# A nanobody against a bacterial VOC domain-containing protein

The surface this nanobody covers on its target, a bacterial VOC domain-containing protein, is mostly β-strand, with glutamates set among hydrophobic side chains and aromatic rings on the adjoining loops. All structures and binding outcomes here are computed predictions, not measurements.

Target sequence: MTNRKYEYVASCNGHFEIALRVENFQEVDKTYQKLIDFGATSILEPTTEPWGQRTCYISDPEGNLVEIGSFNKD

Starting nanobody: QVQLVESGGALVQPGGSLRLSCAASGFKFILGIVRWYRQAPGKEREWVAGMTSVSGRISYEDSVKGRFTISRDDARNTVYLQMNSLKPEDTAVYYCNVPLRTQYWGQGTQVTVSS

Backbone model:
Amino acid sequence: MTNRKYEYVASCNGHFEIALRVENFQEVDKTYQKLIDFGATSILEPTTEPWGQRTCYISDPEGNLVEIGSFNKD
Amino acid sequence: QVQLVESGGALVQPGGSLRLSCAASGFKFILGIVRWYRQAPGKEREWVAGMTSVSGRISYEDSVKGRFTISRDDARNTVYLQMNSLKPEDTAVYYCNVPLRTQYWGQGTQVTVSS
Repeated sequence: MTNRKYEYVASCNGHFEIALRVENFQEVDKTYQKLIDFGATSILEPTTEPWGQRTCYISDPEGNLVEIGSFNKD
Repeated sequence: QVQLVESGGALVQPGGSLRLSCAASGFKFILGIVRWYRQAPGKEREWVAGMTSVSGRISYEDSVKGRFTISRDDARNTVYLQMNSLKPEDTAVYYCNVPLRTQYWGQGTQVTVSS
């Protein structure tokens, strides 16, 4: 079975794109892991960016894109 | 395979403007984060600007705020850095960067601001 990770991206224009703002960095990581455990595909593992935001990106089995982020370290 | 190609670097006089481009293949900029970095001779590579895809957050390093503008053309799968009011200290090789499972970098484009 072909992995539906990153290459499915080309057809995402017709799908929902969702940005979730969570309470803190720990919640970014927890939410990421929960979604992976429920079958989401990782696009970008949680990463703290040079501008101070912790972010990750996942795609659900239908190819919908979810951005999860927080600016609150605590 | 992800490939990033920067272009648009040139020699310009102080106060001038340039627009840099970063064209991508194997990755769609609408799916993630893109960053611009620069490296001046004898210095470490430094972050300049960044853009998230879904929330559309744009951030700049303090010394370029108000002078540089990052933007994205999804139809051409290309990211731009518009640089206005250029100063000699902006002289550097400029790189675009996509932080996926591994870091992807272009080969860079040289910007020189000099009389």

Numbering runs sequentially along each chain and follows no antibody scheme. In the starting model, binder V54 in CDR2 lies against target E17, I18, A19, L65 and E67, while binder S53 to S55 make backbone hydrogen bonds with target Y57 and E67. Binder I33, W47 and S59 gather around target W51, and binder R35 forms a salt bridge with target E49. Every swap is made in the binder, and each step is compared with the baseline, the best design so far.

1. The S55→T variant is predicted to bind more weakly than the baseline. Binder S55 hydrogen-bonds to target E67 through both backbone and side chain. Threonine keeps the hydroxyl, but its extra methyl may crowd this arrangement. The variant cannot be placed reliably on the target, so that remains a guess. Serine stays.

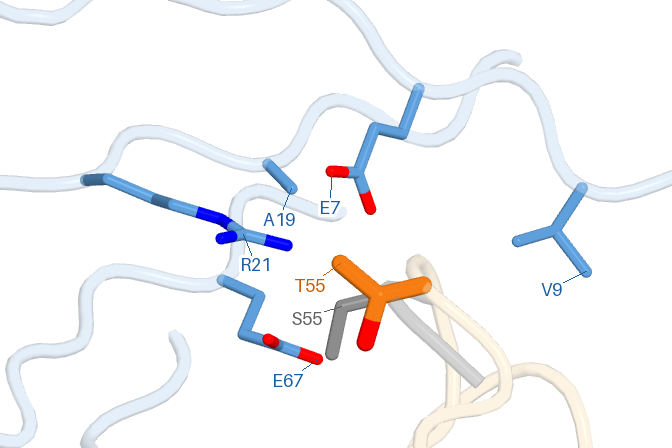
S55→T near target A19, R21 and E67, with the old side chain in gray, the new one in orange and target residues in blue. Throughout, dashed lines are the polar contacts of just the one model drawn; the text counts only contacts that most of the models share.

2. With I58→T, the modelled binding is likely tighter than the baseline's. Neither residue at this CDR2 position keeps a steady hold on the target, so the contacts do not explain the gain. T58 is carried forward.

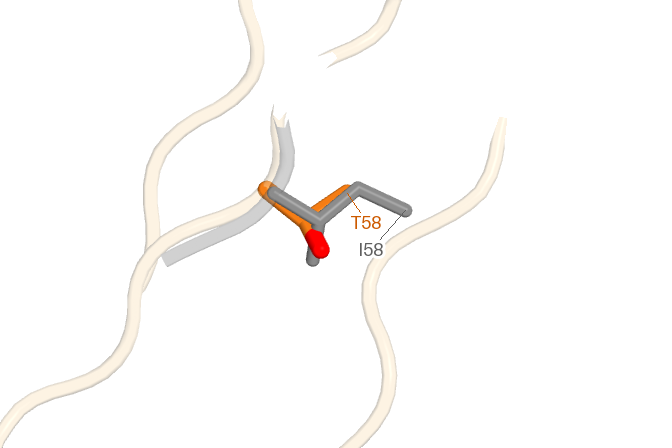
I58→T, with no target residue near enough to draw.

3. For this binder, S53→A is predicted to hinder binding. Binder S53 makes a backbone hydrogen bond with target Y57, whereas the alanine variant has no dependable pose. Alanine offers the same backbone groups, so perhaps the lost hydroxyl helps to position this part of CDR2. The swap is dropped.

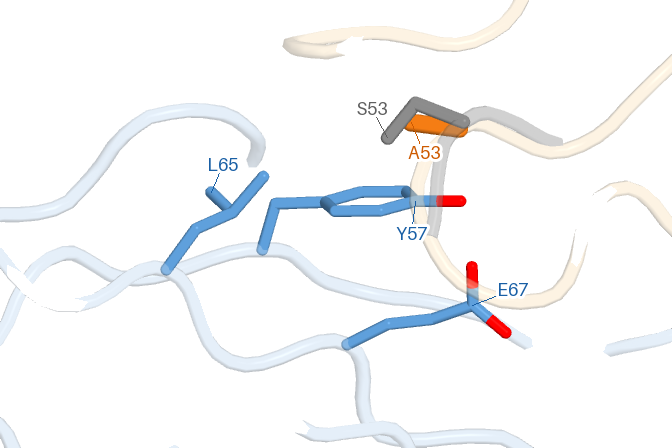
S53→A beside target Y57, L65 and E67.

4. Together, G50→Q and L100→W are expected to weaken the complex greatly. Binder G50 in CDR2 only grazes target W51, and binder L100 in CDR3 brushes target I43 and L44. Both swaps add bulk that may not fit, but the variant's placement is uncertain and neither can be blamed alone. Both are discarded.

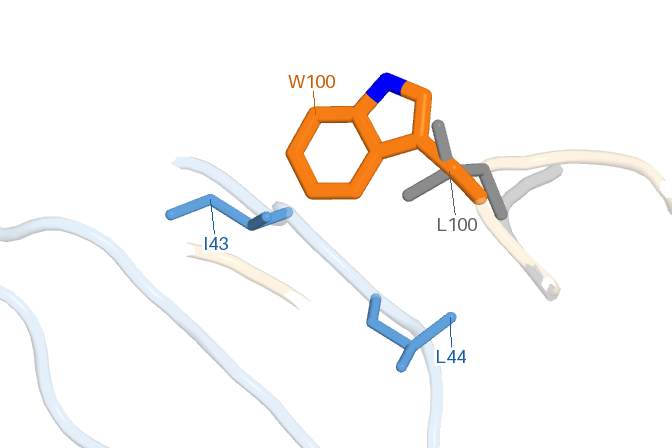
L100→W near target I43 and L44, with the variant laid onto the earlier design's pose.

5. Once I33→P is made, the binder is predicted to grip more tightly than the baseline. Proline keeps this CDR1 position's packing against target L44, E49, W51 and Y57, and binder L31 now settles against target I43. The ring restricts the backbone, which plausibly holds the loop in a shape that suits this surface. P33 joins the baseline.

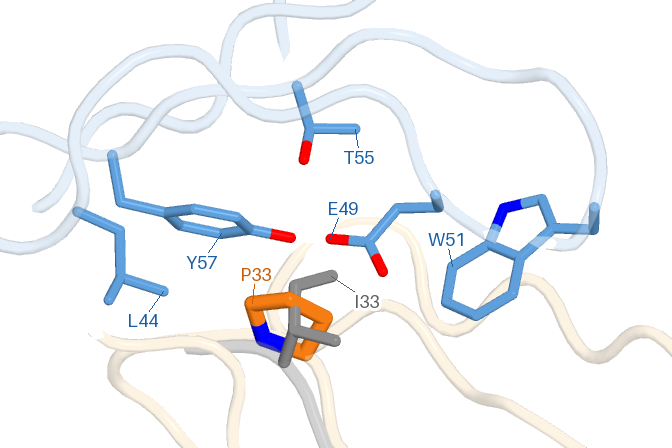
I33→P among target L44, E49, W51 and Y57.

6. Pairing R35→K with R101→Y points to a loss of predicted affinity. In CDR1, lysine preserves arginine's salt bridge to target E49 and its packing against target P50 and W51. In CDR3, binder position 101 trades a glancing contact with target E45 for a hydrogen bond to the backbone of target S42. However, binder P33 loses its packing against target E49 and W51, and binder V54 loses a contact with target Y8. These losses may outweigh the new bond, though neither swap is isolated. The baseline stands.

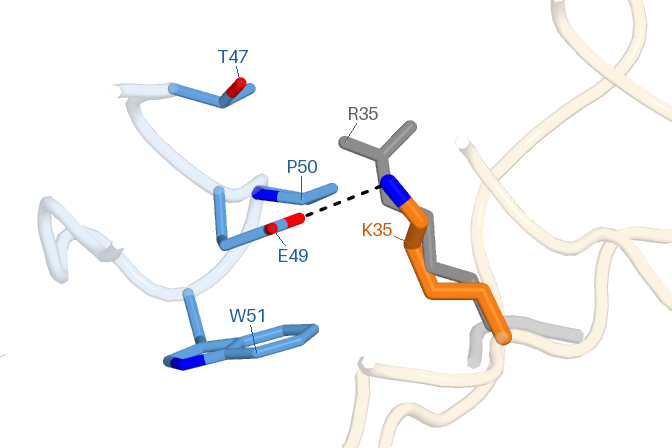
R35→K beside target E49, P50 and W51.

7. The variant with R35→M and M51→D is computed to bind far more weakly than the baseline. Methionine cannot replace binder R35's salt bridge to target E49. Binder M51 in CDR2 hardly reaches target W51, but aspartate there adds negative charge near an acidic surface and might disturb the nanobody's own packing. Either swap could be responsible, and no reliable pose emerges. Neither is kept.

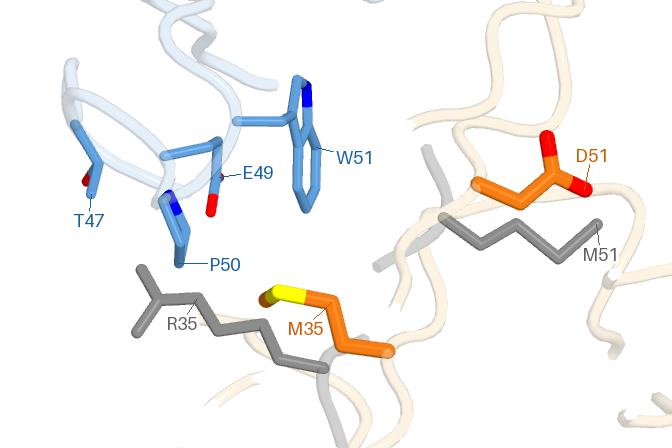
R35→M and M51→D with target E49, P50 and W51.

8. With R101→L, the modelled binding is likely tighter. Binder R101 only skims target E45, and leucine makes no lasting contact. Meanwhile binder P33 loses its packing against target L44, as does binder V54 against target Y8. Nothing in these contacts accounts for the improvement, but L101 enters the baseline.

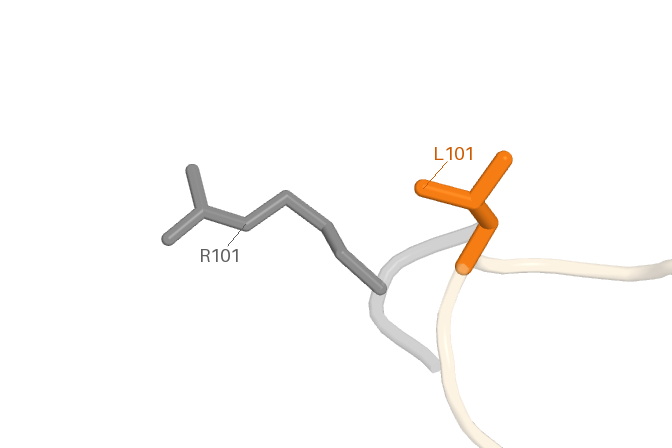
R101→L, with the old binder laid onto the new pose and no target residue close enough to draw.

9. Combining G50→L and P99→V is predicted to hinder binding severely. Binder G50 lightly touches target W51, and binder P99 in CDR3 just reaches target L44 and E49; the variant finds no convincing placement. As in step 4, a side chain at position 50 may lack room, although losing proline could also loosen CDR3. Both swaps are set aside.

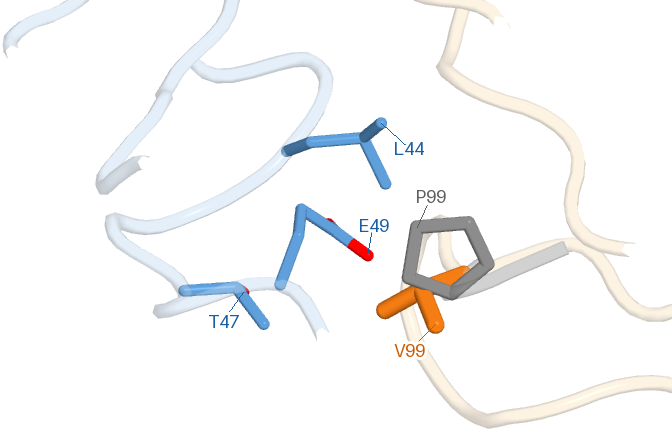
P99→V near target L44, T47 and E49, with the variant laid onto the earlier design's pose.

10. S53→F is expected to weaken the complex. The new ring rests on target L65, but the backbone hydrogen bond with target Y57 disappears, as does binder L31's packing against target I43. Hydrophobic contact alone seems a poor exchange here, and serine remains.

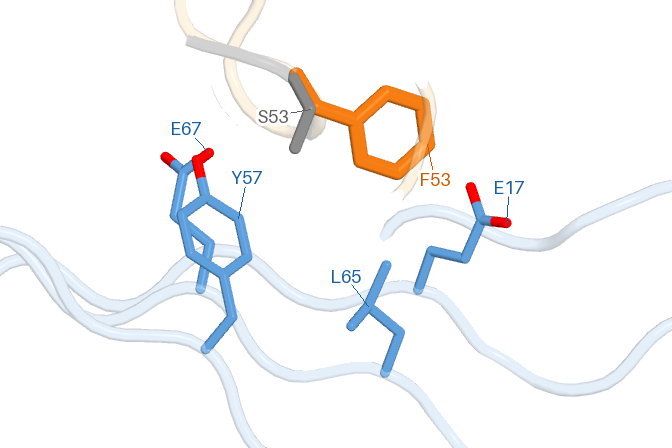
S53→F among target E17, Y57, L65 and E67.

11. After L100→Y, the predicted grip is about as tight as the baseline's. Binder L100 barely meets target L44, while tyrosine lies against both target I43 and L44. The fuller contact brings no evident benefit, so leucine is retained.

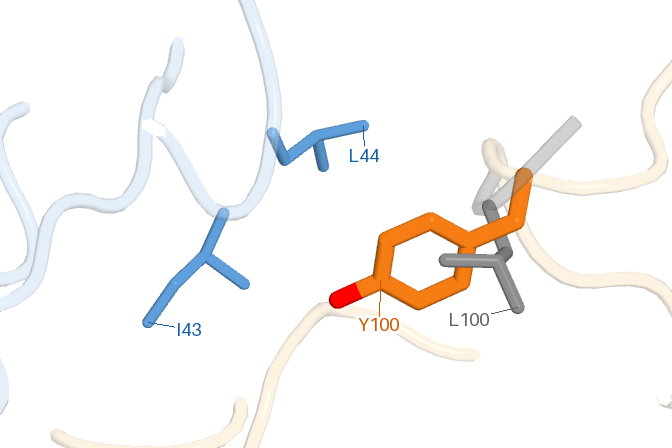
L100→Y beside target I43 and L44.

12. S53→Y points to little change in predicted affinity. Tyrosine keeps the backbone hydrogen bond with target Y57, adds another with target E67, hydrogen-bonds to target E17 and packs against target E17, Y57 and L65. Binder V54 regains target Y8, while binder L31 loses target I43. Set beside alanine and phenylalanine, this suggests that a hydroxyl is useful here, even if serine and tyrosine use it differently. The baseline keeps S53.

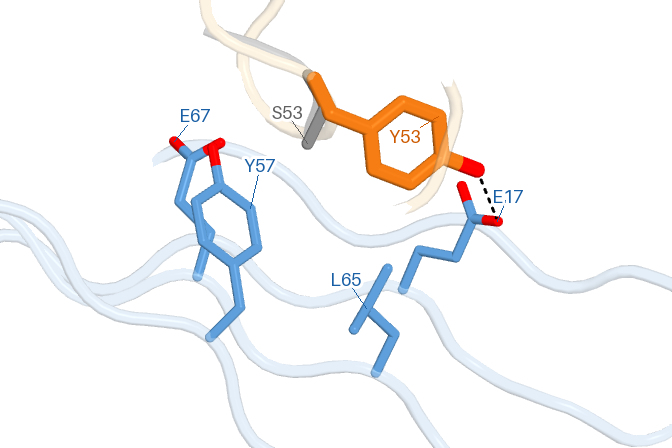
S53→Y among target E17, Y57, L65 and E67.

13. The variant with V34→S and R57→Y is predicted to bind more tightly than the baseline. Binder position 34 in CDR1 only grazes target W51, before and after. In CDR2, binder R57 leans on target F71, and its tyrosine replacement reaches target W51 as well. Aromatic packing is an attractive explanation, but the swaps are not tested separately. Both are carried forward.

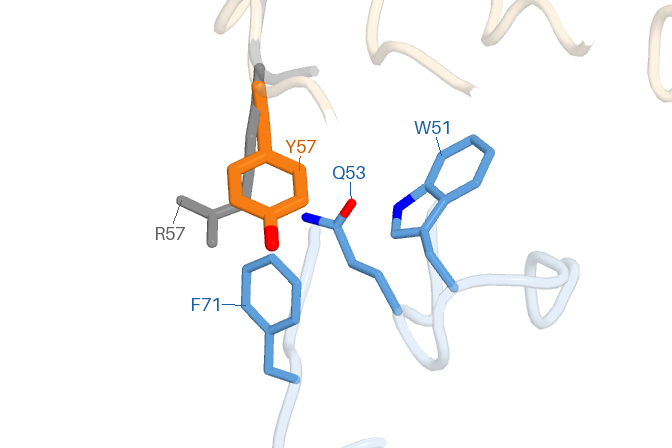
R57→Y with target W51, Q53 and F71.

14. With I30→S, the modelled binding is likely on par with the baseline. Binder I30 in CDR1 packs against target E17, whereas serine merely brushes target L65, and binder L31 comes away from target I43. These contacts appear dispensable, but with nothing gained, isoleucine stays.

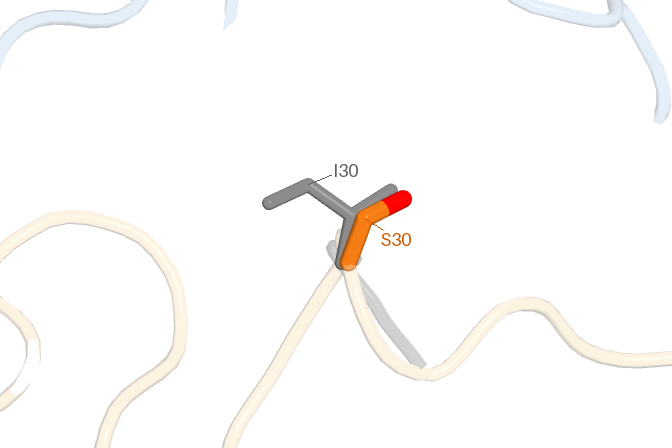
I30→S, with the old binder laid onto the new pose and no target residue near enough to draw.

15. For this binder, I30→Y is predicted to be neutral. Despite its size, tyrosine only skims target E17 and L65, giving up isoleucine's closer fit against the glutamate. The position seems to lie at a tolerant edge of the interface. The baseline is unchanged.

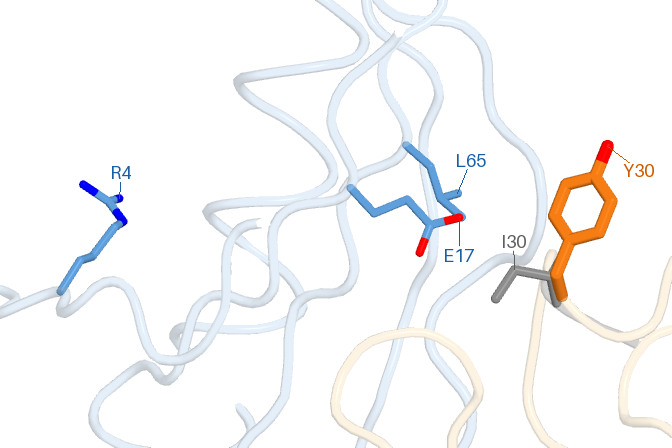
I30→Y near target R4, E17 and L65.

16. I30→V with P33→E is expected to weaken the complex greatly. Valine loses the contact with target E17. Glutamate keeps proline's packing against target E49 and Y57 and hydrogen-bonds to target T55, but it gives up target W51 and puts its negative charge close to that of target E49. Binder S53 gains packing against target Y57, while binder L31 loses target I43. Given the tolerance at position 30, charge repulsion and the loss of proline are the likelier causes, though this pair cannot prove it. Both swaps are dropped.

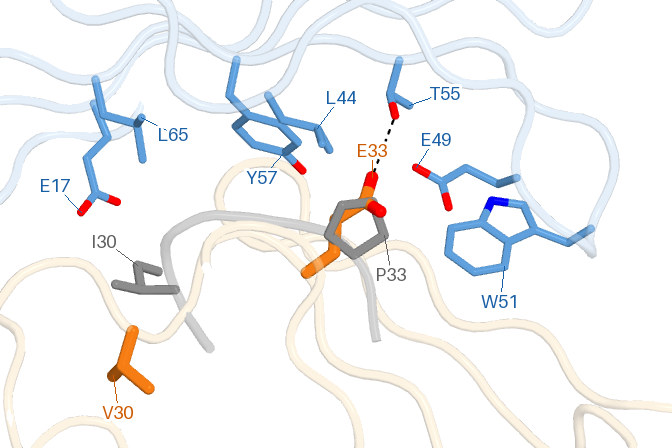
P33→E and I30→V with target E17, E49, W51, T55 and Y57.

17. Once I30→E is made, the binder is predicted to grip about as tightly as the baseline. As with serine, packing against target E17 gives way to a faint touch on target L65, and binder L31 loses target I43. The charge is presumably tolerated because it can face solvent. I30 remains.

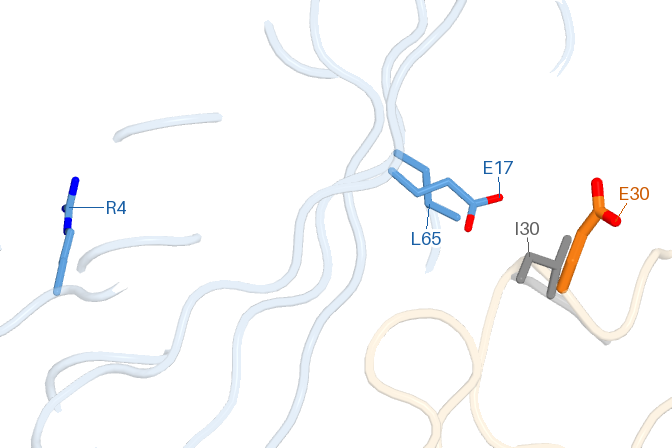
I30→E near target R4, E17 and L65.

18. T52→L points to no real change in predicted affinity. Binder T52 in CDR2 rests against target E67, and leucine extends that contact to target W51 and T55. Binder P33 loses its own packing against target W51, so the gain and loss may cancel. Threonine is kept.

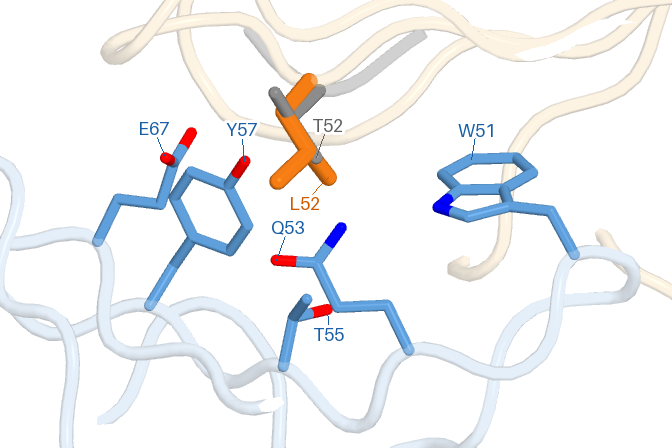
T52→L among target W51, T55, Y57 and E67.

The best design overall is the baseline from step 13, carrying I33→P, V34→S, R57→Y, I58→T and R101→L. It is predicted to bind far better than the starting nanobody, and its interface is modelled with confidence.

Final nanobody: QVQLVESGGALVQPGGSLRLSCAASGFKFILGPSRWYRQAPGKEREWVAGMTSVSGYTSYEDSVKGRFTISRDDARNTVYLQMNSLKPEDTAVYYCNVPLLTQYWGQGTQVTVSS

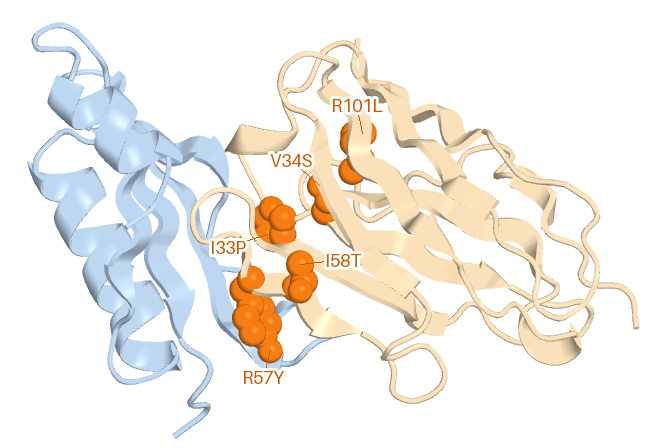
The whole final complex, with the target in pale blue, the binder in pale orange and the side chains that differ from the start as orange spheres.

Against this target, the predictions favor an interface carried mainly by CDR2 and CDR1. On the strands, binder V54 supplies compact hydrophobic packing, and binder S53 to S55 hydrogen-bond with target Y57 and E67. Binder position 55 prefers serine to threonine, while position 53 does better with the hydroxyl-bearing serine or tyrosine than with alanine or phenylalanine. Around target E49, P50 and W51, the favored binder has a rigid proline at 33, a positively charged arginine at 35 and the framework tryptophan at 47. Binder Y57, introduced alongside S34, spans target W51 and F71.

At the margins, binder position 30 accepts varied side chains, and position 100 takes leucine or tyrosine about equally well. Binder T58 and L101 are favored without any steady contact, while added contacts elsewhere do not reliably help. The predictions argue against acidic residues at binder positions 33 and 51, bulk in place of G50 and loss of the charge at 35, with the caution that each of these warnings rests on paired swaps.